The target was a DUF2383 domain-containing protein.

Target sequence: METKTELISDLKRLINILNDGKEGYGVAGEATANSDLKAVFLKYSVQRAGFAQELSDHIAEHGGELDNAEESGSGPLSAWLDVKQAISGKEDTAILAAIETAEQKAIESYDRVIKNIEIHKDHIVMLQRQRTGIQDALRKVEVYHQRLLK

Starting minibinder sequence: MSRERIRFSELKDAFRRLVRERGITHEELVPGRDEEEIVEAAIRAAKRVLEQLRGDSDPSDDELAVAAQAVIDAHAEDPRIFRALVRR

This is the structural model for those sequences.
Amino acid sequence: METKTELISDLKRLINILNDGKEGYGVAGEATANSDLKAVFLKYSVQRAGFAQELSDHIAEHGGELDNAEESGSGPLSAWLDVKQAISGKEDTAILAAIETAEQKAIESYDRVIKNIEIHKDHIVMLQRQRTGIQDALRKVEVYHQRLLK
Amino acid sequence: MSRERIRFSELKDAFRRLVRERGITHEELVPGRDEEEIVEAAIRAAKRVLEQLRGDSDPSDDELAVAAQAVIDAHAEDPRIFRALVRR
């Protein structure tokens, strides 16, 4: 049986990844000169903000607390840091490639948490929906990336 | 042309047009709120996104319009996103 503390720690880790993605997509959207990419990146920044809020609300509804401690998660070594570094190069293909890597790692983190949770069906349904949204974002980014490479 | 000034009514009208063009019906997912409340919440969400991205931001009308479009687009894909963002 998983403890309430372990579940909350896993969800906080996902919140950190989502907030990193919110910032990464947001900065990428501000940086790109391609208006179609700007719209897509900013849309996904908003999506991640919404996902993070959903998890925070879920923790609160189940008697959890969002502690002040920065417990762990992505931190400064996250894959989204590579996105910020790619932005300084100002090439959309490099930005898109870095985003793809960051999204793949976000999906892996969701899968790890979903596997570890096991027993709380309402948690799993919400996390699977968010994971699906991230996978769809990855597919969209891949399409734009391939268009620019042709 | 007042593109460098932010007029609340002008931004609200632009947002209403975007919502109408997208065919978004949002009453079912944000019950008890009228259109004016939803428009104001969407603009606050757009401003919050820009503030988080820029830190100390003073966004132009164009930047607010772009961010408002992003909020609308996210809502069209998943209305739960909008509801989560406007609860606060």
């Amino acid at each position: 049986m998983e403890t309430k503390t372990e579940l909350i720690s896993d969800l906080k880790r996902l919140i950190n990844i989502l907030n990193d993605g919110k910032e990464g997509y947001g900065v990428a959207g501000e940086a790109t000169a391609n208006s179609d990419l700007k719209a897509v990146f900013l849309k996904y920044s908003v999506q991640r903000a919404g996902f993070a809020q959903e998890l925070s609300d879920h923790i609160a509804e189940h008697g959890g607390e969002l502690d002040n401690a920065e417990e762990s998660g992505s931190g400064p070594l996250s894959a989204w840091l590579d996105v910020k570094q790619a932005i300084s190069g100002k090439e959309d293909t490099a930005i898109l490639a870095a985003i793809e890597t960051a999204e793949q790692k976000a999906i892996e983190s969701y899968d790890r948490v979903i596997k570890n949770i096991e027993i709380h069906k309402d948690h799993i349904v919400m996390l699977q929906r968010q994971r699906t949204g991230i996978q769809d974002a990855l597919r969209k980014v891949e399409v734009y990336h391939q268009r620019l490479l042709k | 042309m007042s593109r460098e000034r932010i007029r609340f009514s002008e931004l609200k009208d632009a947002f209403r047009r975007l919502v109408r063009e997208r065919g978004i019906t949002h009453e079912e997912l944000v019950p008890g709120r009228d259109e004016e409340e939803i428009v104001e919440a969407a603009i606050r969400a757009a401003k919050r996104v820009l503030e988080q991205l820029r830190g100390d931001s003073d966004p132009s009308d164009d930047e607010l319009a772009v961010a408002a479009q992003a909020v609308i687009d996210a809502h069209a894909e998943d209305p739960r996103i909008f509801r989560a963002l406007v609860r606060r």

Every structure and binding effect described here was predicted by computation, and none was measured.

The first step was p.Ala74Asp, and carrying it, the binder was predicted to bind about as well as the starting design, our template. In the binder's third helix, Ala74 had rested against target Val46, whereas aspartate only grazed Val46 and Gln47. Elsewhere, some contacts formed and others disappeared, perhaps cancelling out. The template stayed as it was.

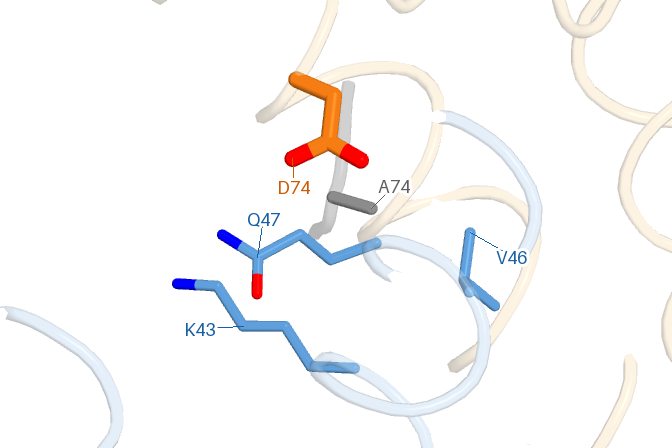
Here is p.Ala74Asp, with the old side chain in gray, the new one in orange, and target Lys43, Val46 and Gln47 in blue. Here and below, any dashes link polar atoms that lie close in one sampled model; the description keeps to bonds found in a majority of the models.

At the same position, p.Ala74Arg was expected, if tested, to come out far behind the template. Alanine's contact with target Val46 gave way to a complex that could not be modelled reliably. A positive charge so near target Lys43 may have been unwelcome.

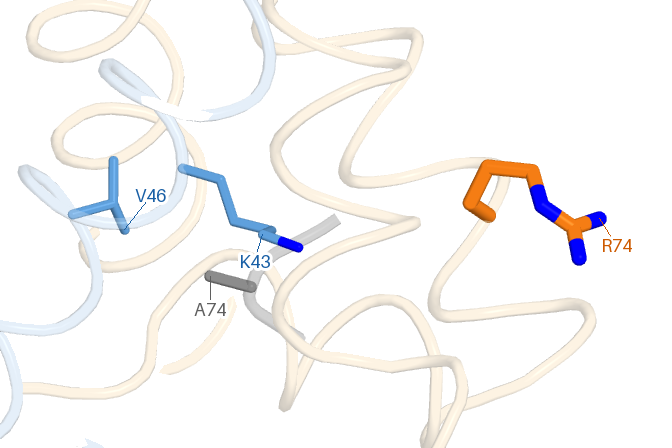
The p.Ala74Arg variant is laid onto the template's pose, beside target Lys43 and Val46.

The computed effect of p.Phe15Val on binding was an improvement over the template. This position lay in the binder's first helix, and neither phenylalanine nor the smaller valine kept steady contact with the target, so the contacts did not explain the gain. The variant became the new template.

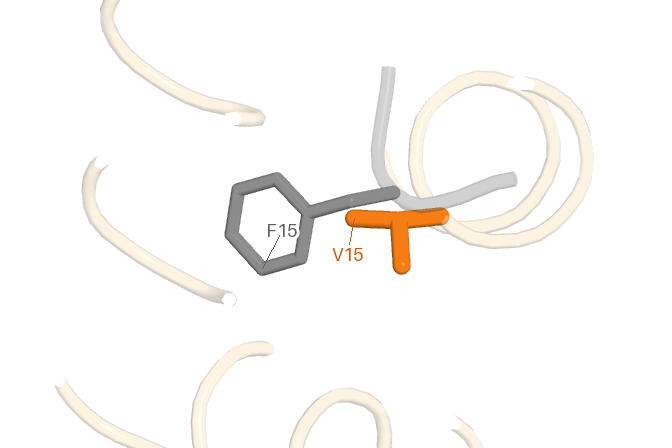
This is p.Phe15Val, with no target residue close enough to draw.

For p.Glu77Pro, predicted affinity was lower than the template's. Glu77, in the binder's third helix, had lain against target Lys43 and formed a salt bridge with it, while the variant found no dependable placement. Proline removed the charge and, lacking a backbone amide hydrogen, may also have disturbed the helix.

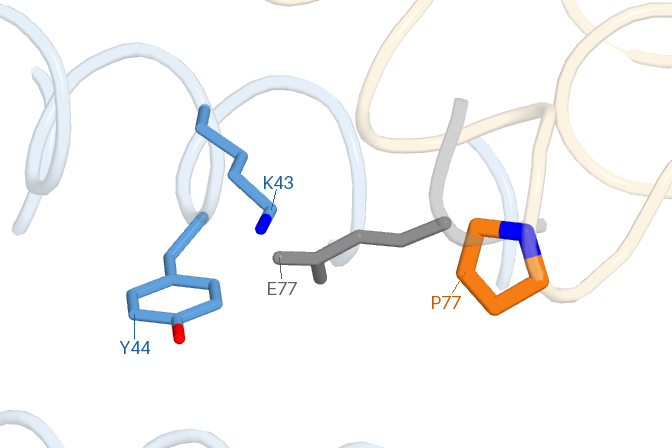
The edit p.Glu77Pro appears with target Lys43 and Tyr44.

Carrying p.Leu53Gln, the binder was essentially unchanged in modelled binding. From the binder's second helix, leucine and glutamine both lay over target Gly26. Glycine, having no side chain, left an open patch that either residue apparently could cover. The edit was not kept.

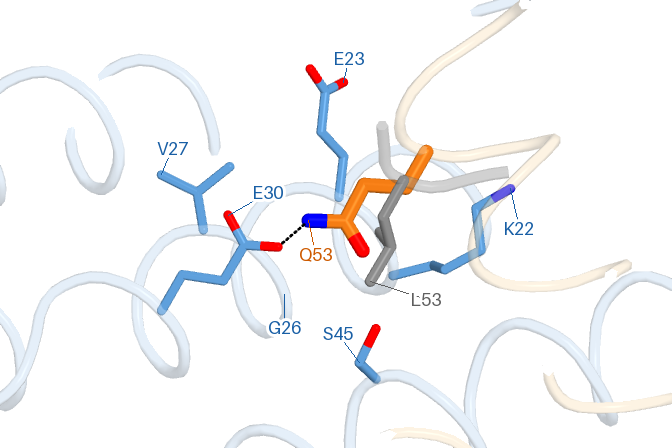
Around p.Leu53Gln are target Lys22, Glu23, Gly26, Val27, Glu30 and Ser45.

The pair p.Gln52Leu + p.Val71Ala was expected to trail the template in a test. In the binder's second helix, Gln52 had only brushed target Lys22, and leucine brushed Lys22 and Ala49. In the third helix, shortening Val71 to alanine left little of its contact with target Val46. That loss of hydrophobic contact was a plausible cause, though neither edit was tried alone.

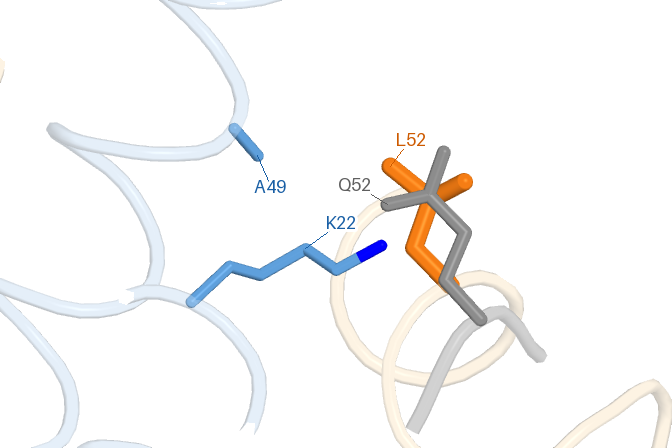
This view shows p.Gln52Leu with target Lys22 and Ala49.

Judged against the template, the predicted effect of p.Asp78Leu + p.Leu85Met was a large reduction in binding. Asp78, in a binder loop, had formed a salt bridge with target Arg129, and Leu85, in the fourth helix, had covered target Ala49 and Gly50. The variant could not be positioned with confidence. Leucine could not keep the charge pair, and flexible methionine may have fitted the shallow patch less well, but their shares could not be separated.

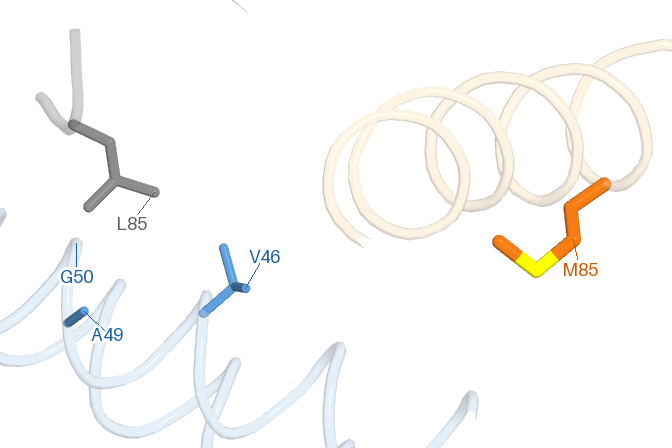
Overlaid on the template's pose, p.Leu85Met is shown with target Val46, Ala49 and Gly50.

With p.Val49Ile, computed affinity was similar to that of the template, which was retained. In the binder's second helix, valine and isoleucine both leaned on target Val46. Both were branched and hydrophobic, and the extra carbon seemed to add little.

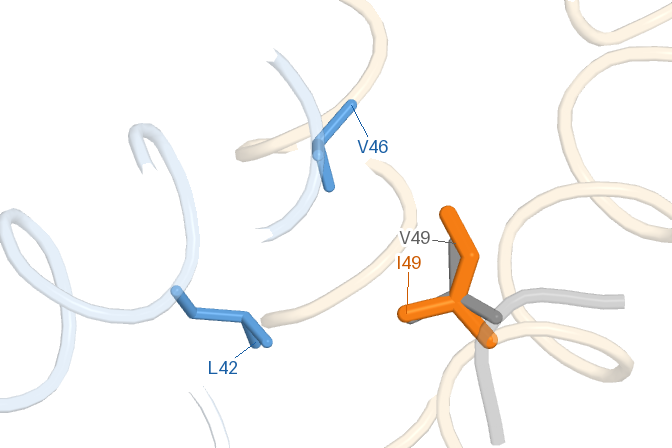
The edit p.Val49Ile is drawn beside target Leu42 and Val46.

Carrying p.Val71Pro + p.Leu85Phe, the binder was predicted to bind less well than the template. Binder Val71 had touched target Val46, and binder Leu85 had sat on target Ala49 and Gly50, but the new arrangement was uncertain. Proline might have bent the third helix, or the aromatic ring might have crowded the target's surface.

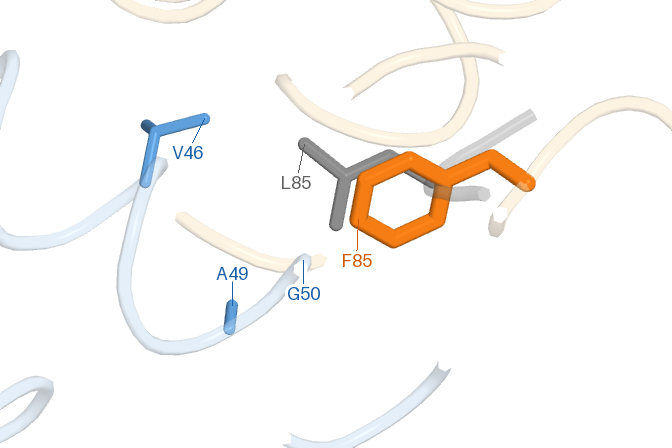
Here p.Leu85Phe appears with target Val46, Ala49 and Gly50.

Had p.Glu77Ser + p.Arg87Phe been tested, it would have been expected to finish level with the template. Serine replaced the salt bridge to target Lys43 with a hydrogen bond, while phenylalanine, in the binder's fourth helix, gave up the salt bridge to target Asp57. Binder Val49 and Ile81 also lost their contacts with target Val46 and Phe51, respectively. Neither bridge therefore seemed essential, although one edit could have offset the other. The template was unchanged.

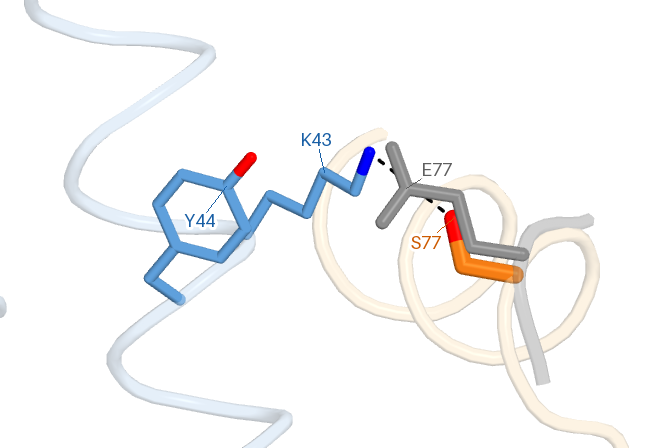
This close-up shows p.Glu77Ser with target Lys43 and Tyr44.

The modelled effect of p.Gly32Leu + p.Val49Ile was stronger binding than the template's. Isoleucine met target Val46 as valine had, and position 32, in a binder loop, had no lasting target contact before or after. Because p.Val49Ile alone had been neutral, the gain pointed to Leu32 or to the combination, for reasons the contacts did not reveal. Both edits entered the template.

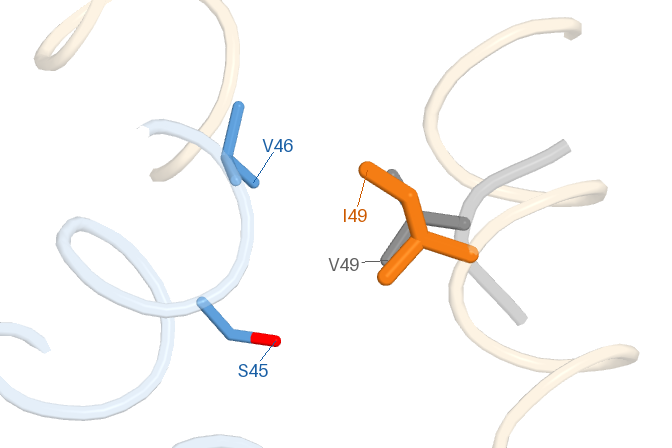
Target Ser45 and Val46 are drawn beside p.Val49Ile.

For p.Gln52Glu + p.Ala70Tyr, predicted affinity was far lower than the updated template's. In that template, binder Gln52 had hydrogen-bonded to target Lys22, and Ala70, in the third helix, had nestled against target Leu42. No trustworthy complex emerged for the variant. Glutamate could in principle pair with lysine, which made crowding by tyrosine a tempting explanation, but this step did not isolate it.

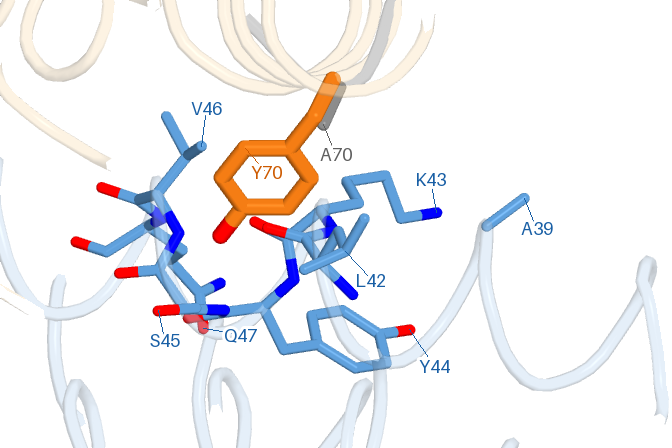
Laid onto the template's pose, p.Ala70Tyr appears with target residues including Ala39, Leu42, Lys43 and Val46.

Carrying p.Ala74Trp, the binder improved on the template in computed binding. Where alanine had touched only target Val46, tryptophan spread across Lys43, Tyr44, Val46 and Gln47 and hydrogen-bonded to the backbone of Lys43. Binder Ile49 also reached target Ala49, although binder Asp73 and Glu77 no longer pressed on target Lys43, nor binder Ile81 on target Val46. The broad, uncharged ring apparently outweighed those losses, suggesting that size alone had not been arginine's problem here. The edit joined the template.

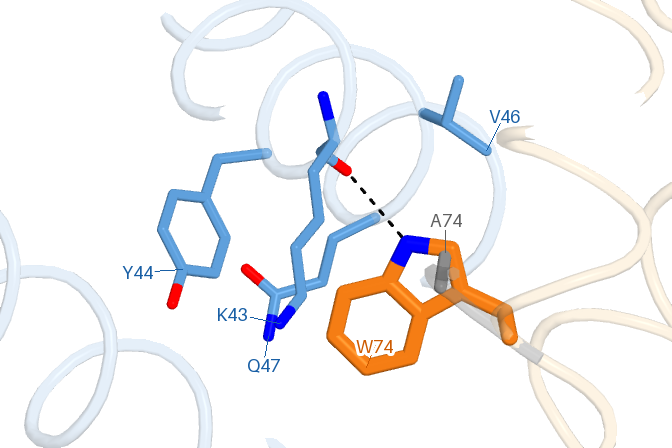
The edit p.Ala74Trp is shown with target Lys43, Tyr44, Val46 and Gln47.

Put to a test, p.Arg80Val was expected to fall far behind this template. Arg80, in the binder's fourth helix, had lain against target Arg129 despite their like charges. Valine still touched Arg129 and added target Glu54, but the binder shifted, and its Ala70 lost contact with target Leu42. The long arginine may have helped hold the binder's orientation, despite the apparent repulsion.

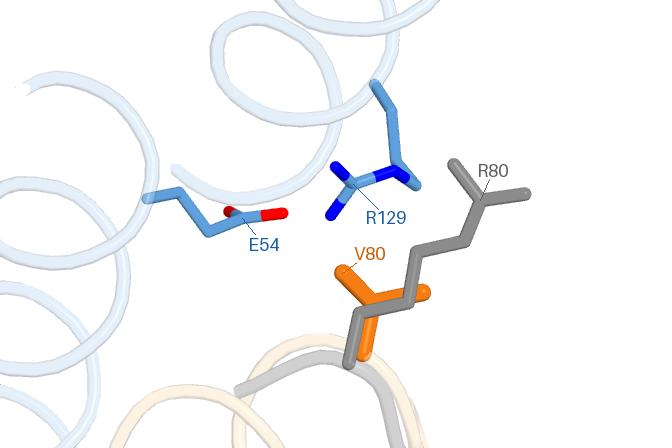
Here is p.Arg80Val with target Glu54 and Arg129.

The predicted effect of p.Ala84Lys, relative to the template, was a steep drop in binding. Ala84, in the binder's fourth helix, had sat against target Gln53, and with lysine there was no convincing way to place the binder. A long, charged side chain probably did not fit where the helices approached closely.

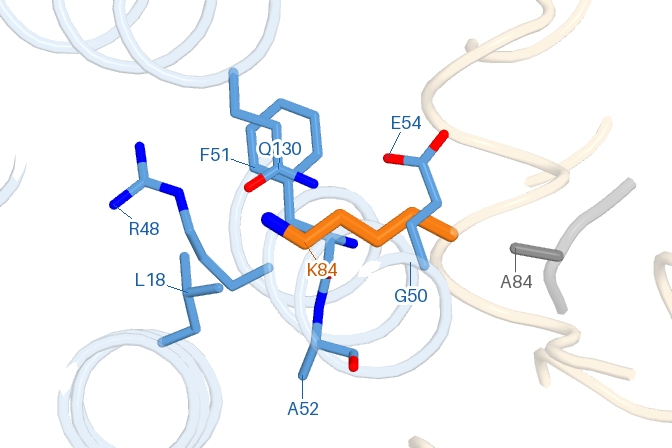
The p.Ala84Lys variant is overlaid on the template's pose, with target residues including Gly50, Phe51 and Glu54.

With p.Glu28Asp + p.Ile81Ser, modelled affinity was far below the template's, and the binding geometry was unresolved. Glu28, in a binder loop, had made no steady target contact, whereas Ile81, in the fourth helix, had rested on target Gln47 and Phe51. Trading that hydrophobic side chain for a small polar one seemed the likelier cause, though the edits were only tried together.

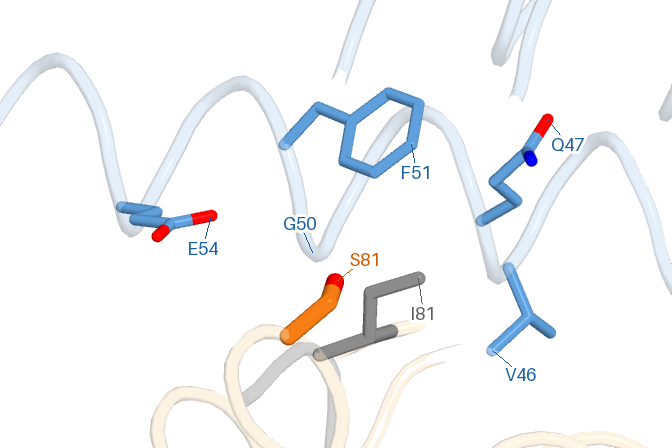
Around p.Ile81Ser are target Val46, Gln47, Gly50, Phe51 and Glu54.

The best design overall carried p.Phe15Val + p.Gly32Leu + p.Val49Ile + p.Ala74Trp. It was predicted to bind far better than the starting design, through a confidently modelled interface.

Final sequence: MSRERIRFSELKDAVRRLVRERGITHEELVPLRDEEEIVEAAIRAAKRILEQLRGDSDPSDDELAVAAQAVIDWHAEDPRIFRALVRR

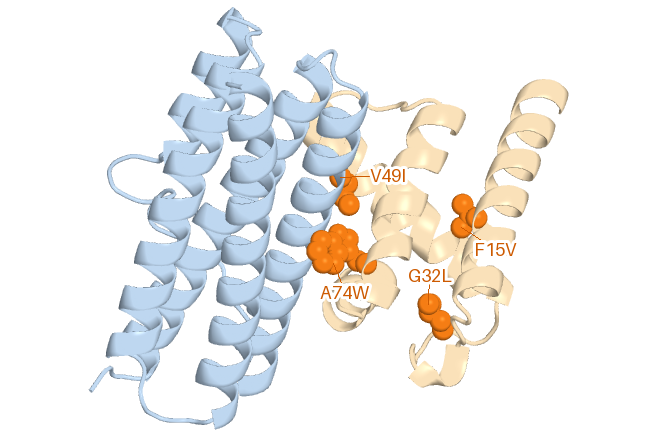
The whole final complex shows the target in pale blue, the binder in pale orange, and the side chains that differ from the start as orange spheres.

So what did this target want? The predictions favored hydrophobic cover along its helix from Leu42 to Phe51. Binder Trp74 supplied a broad ring and a hydrogen bond to the target's backbone, binder Ile49 and Val71 met target Val46, binder Ile81 met target Gln47 and Phe51, and binder Leu85 covered target Ala49 and Gly50. Small side chains appeared to suit binder positions 70 and 84. Around that core, the favored design kept Gln52 by target Lys22, and Asp78 and Arg80 by target Arg129. Away from the interface, it carried Val15 and Leu32.

The predictions tolerated glutamine at binder position 53 and, as a pair, serine at 77 and phenylalanine at 87. They went against arginine at 74, proline at 77, valine at 80 and lysine at 84. Less certainly, because the evidence came from paired edits, they also discouraged enlarging binder Ala70, removing the charge of Asp78, or replacing the branched hydrophobic side chains at 71, 81 and 85.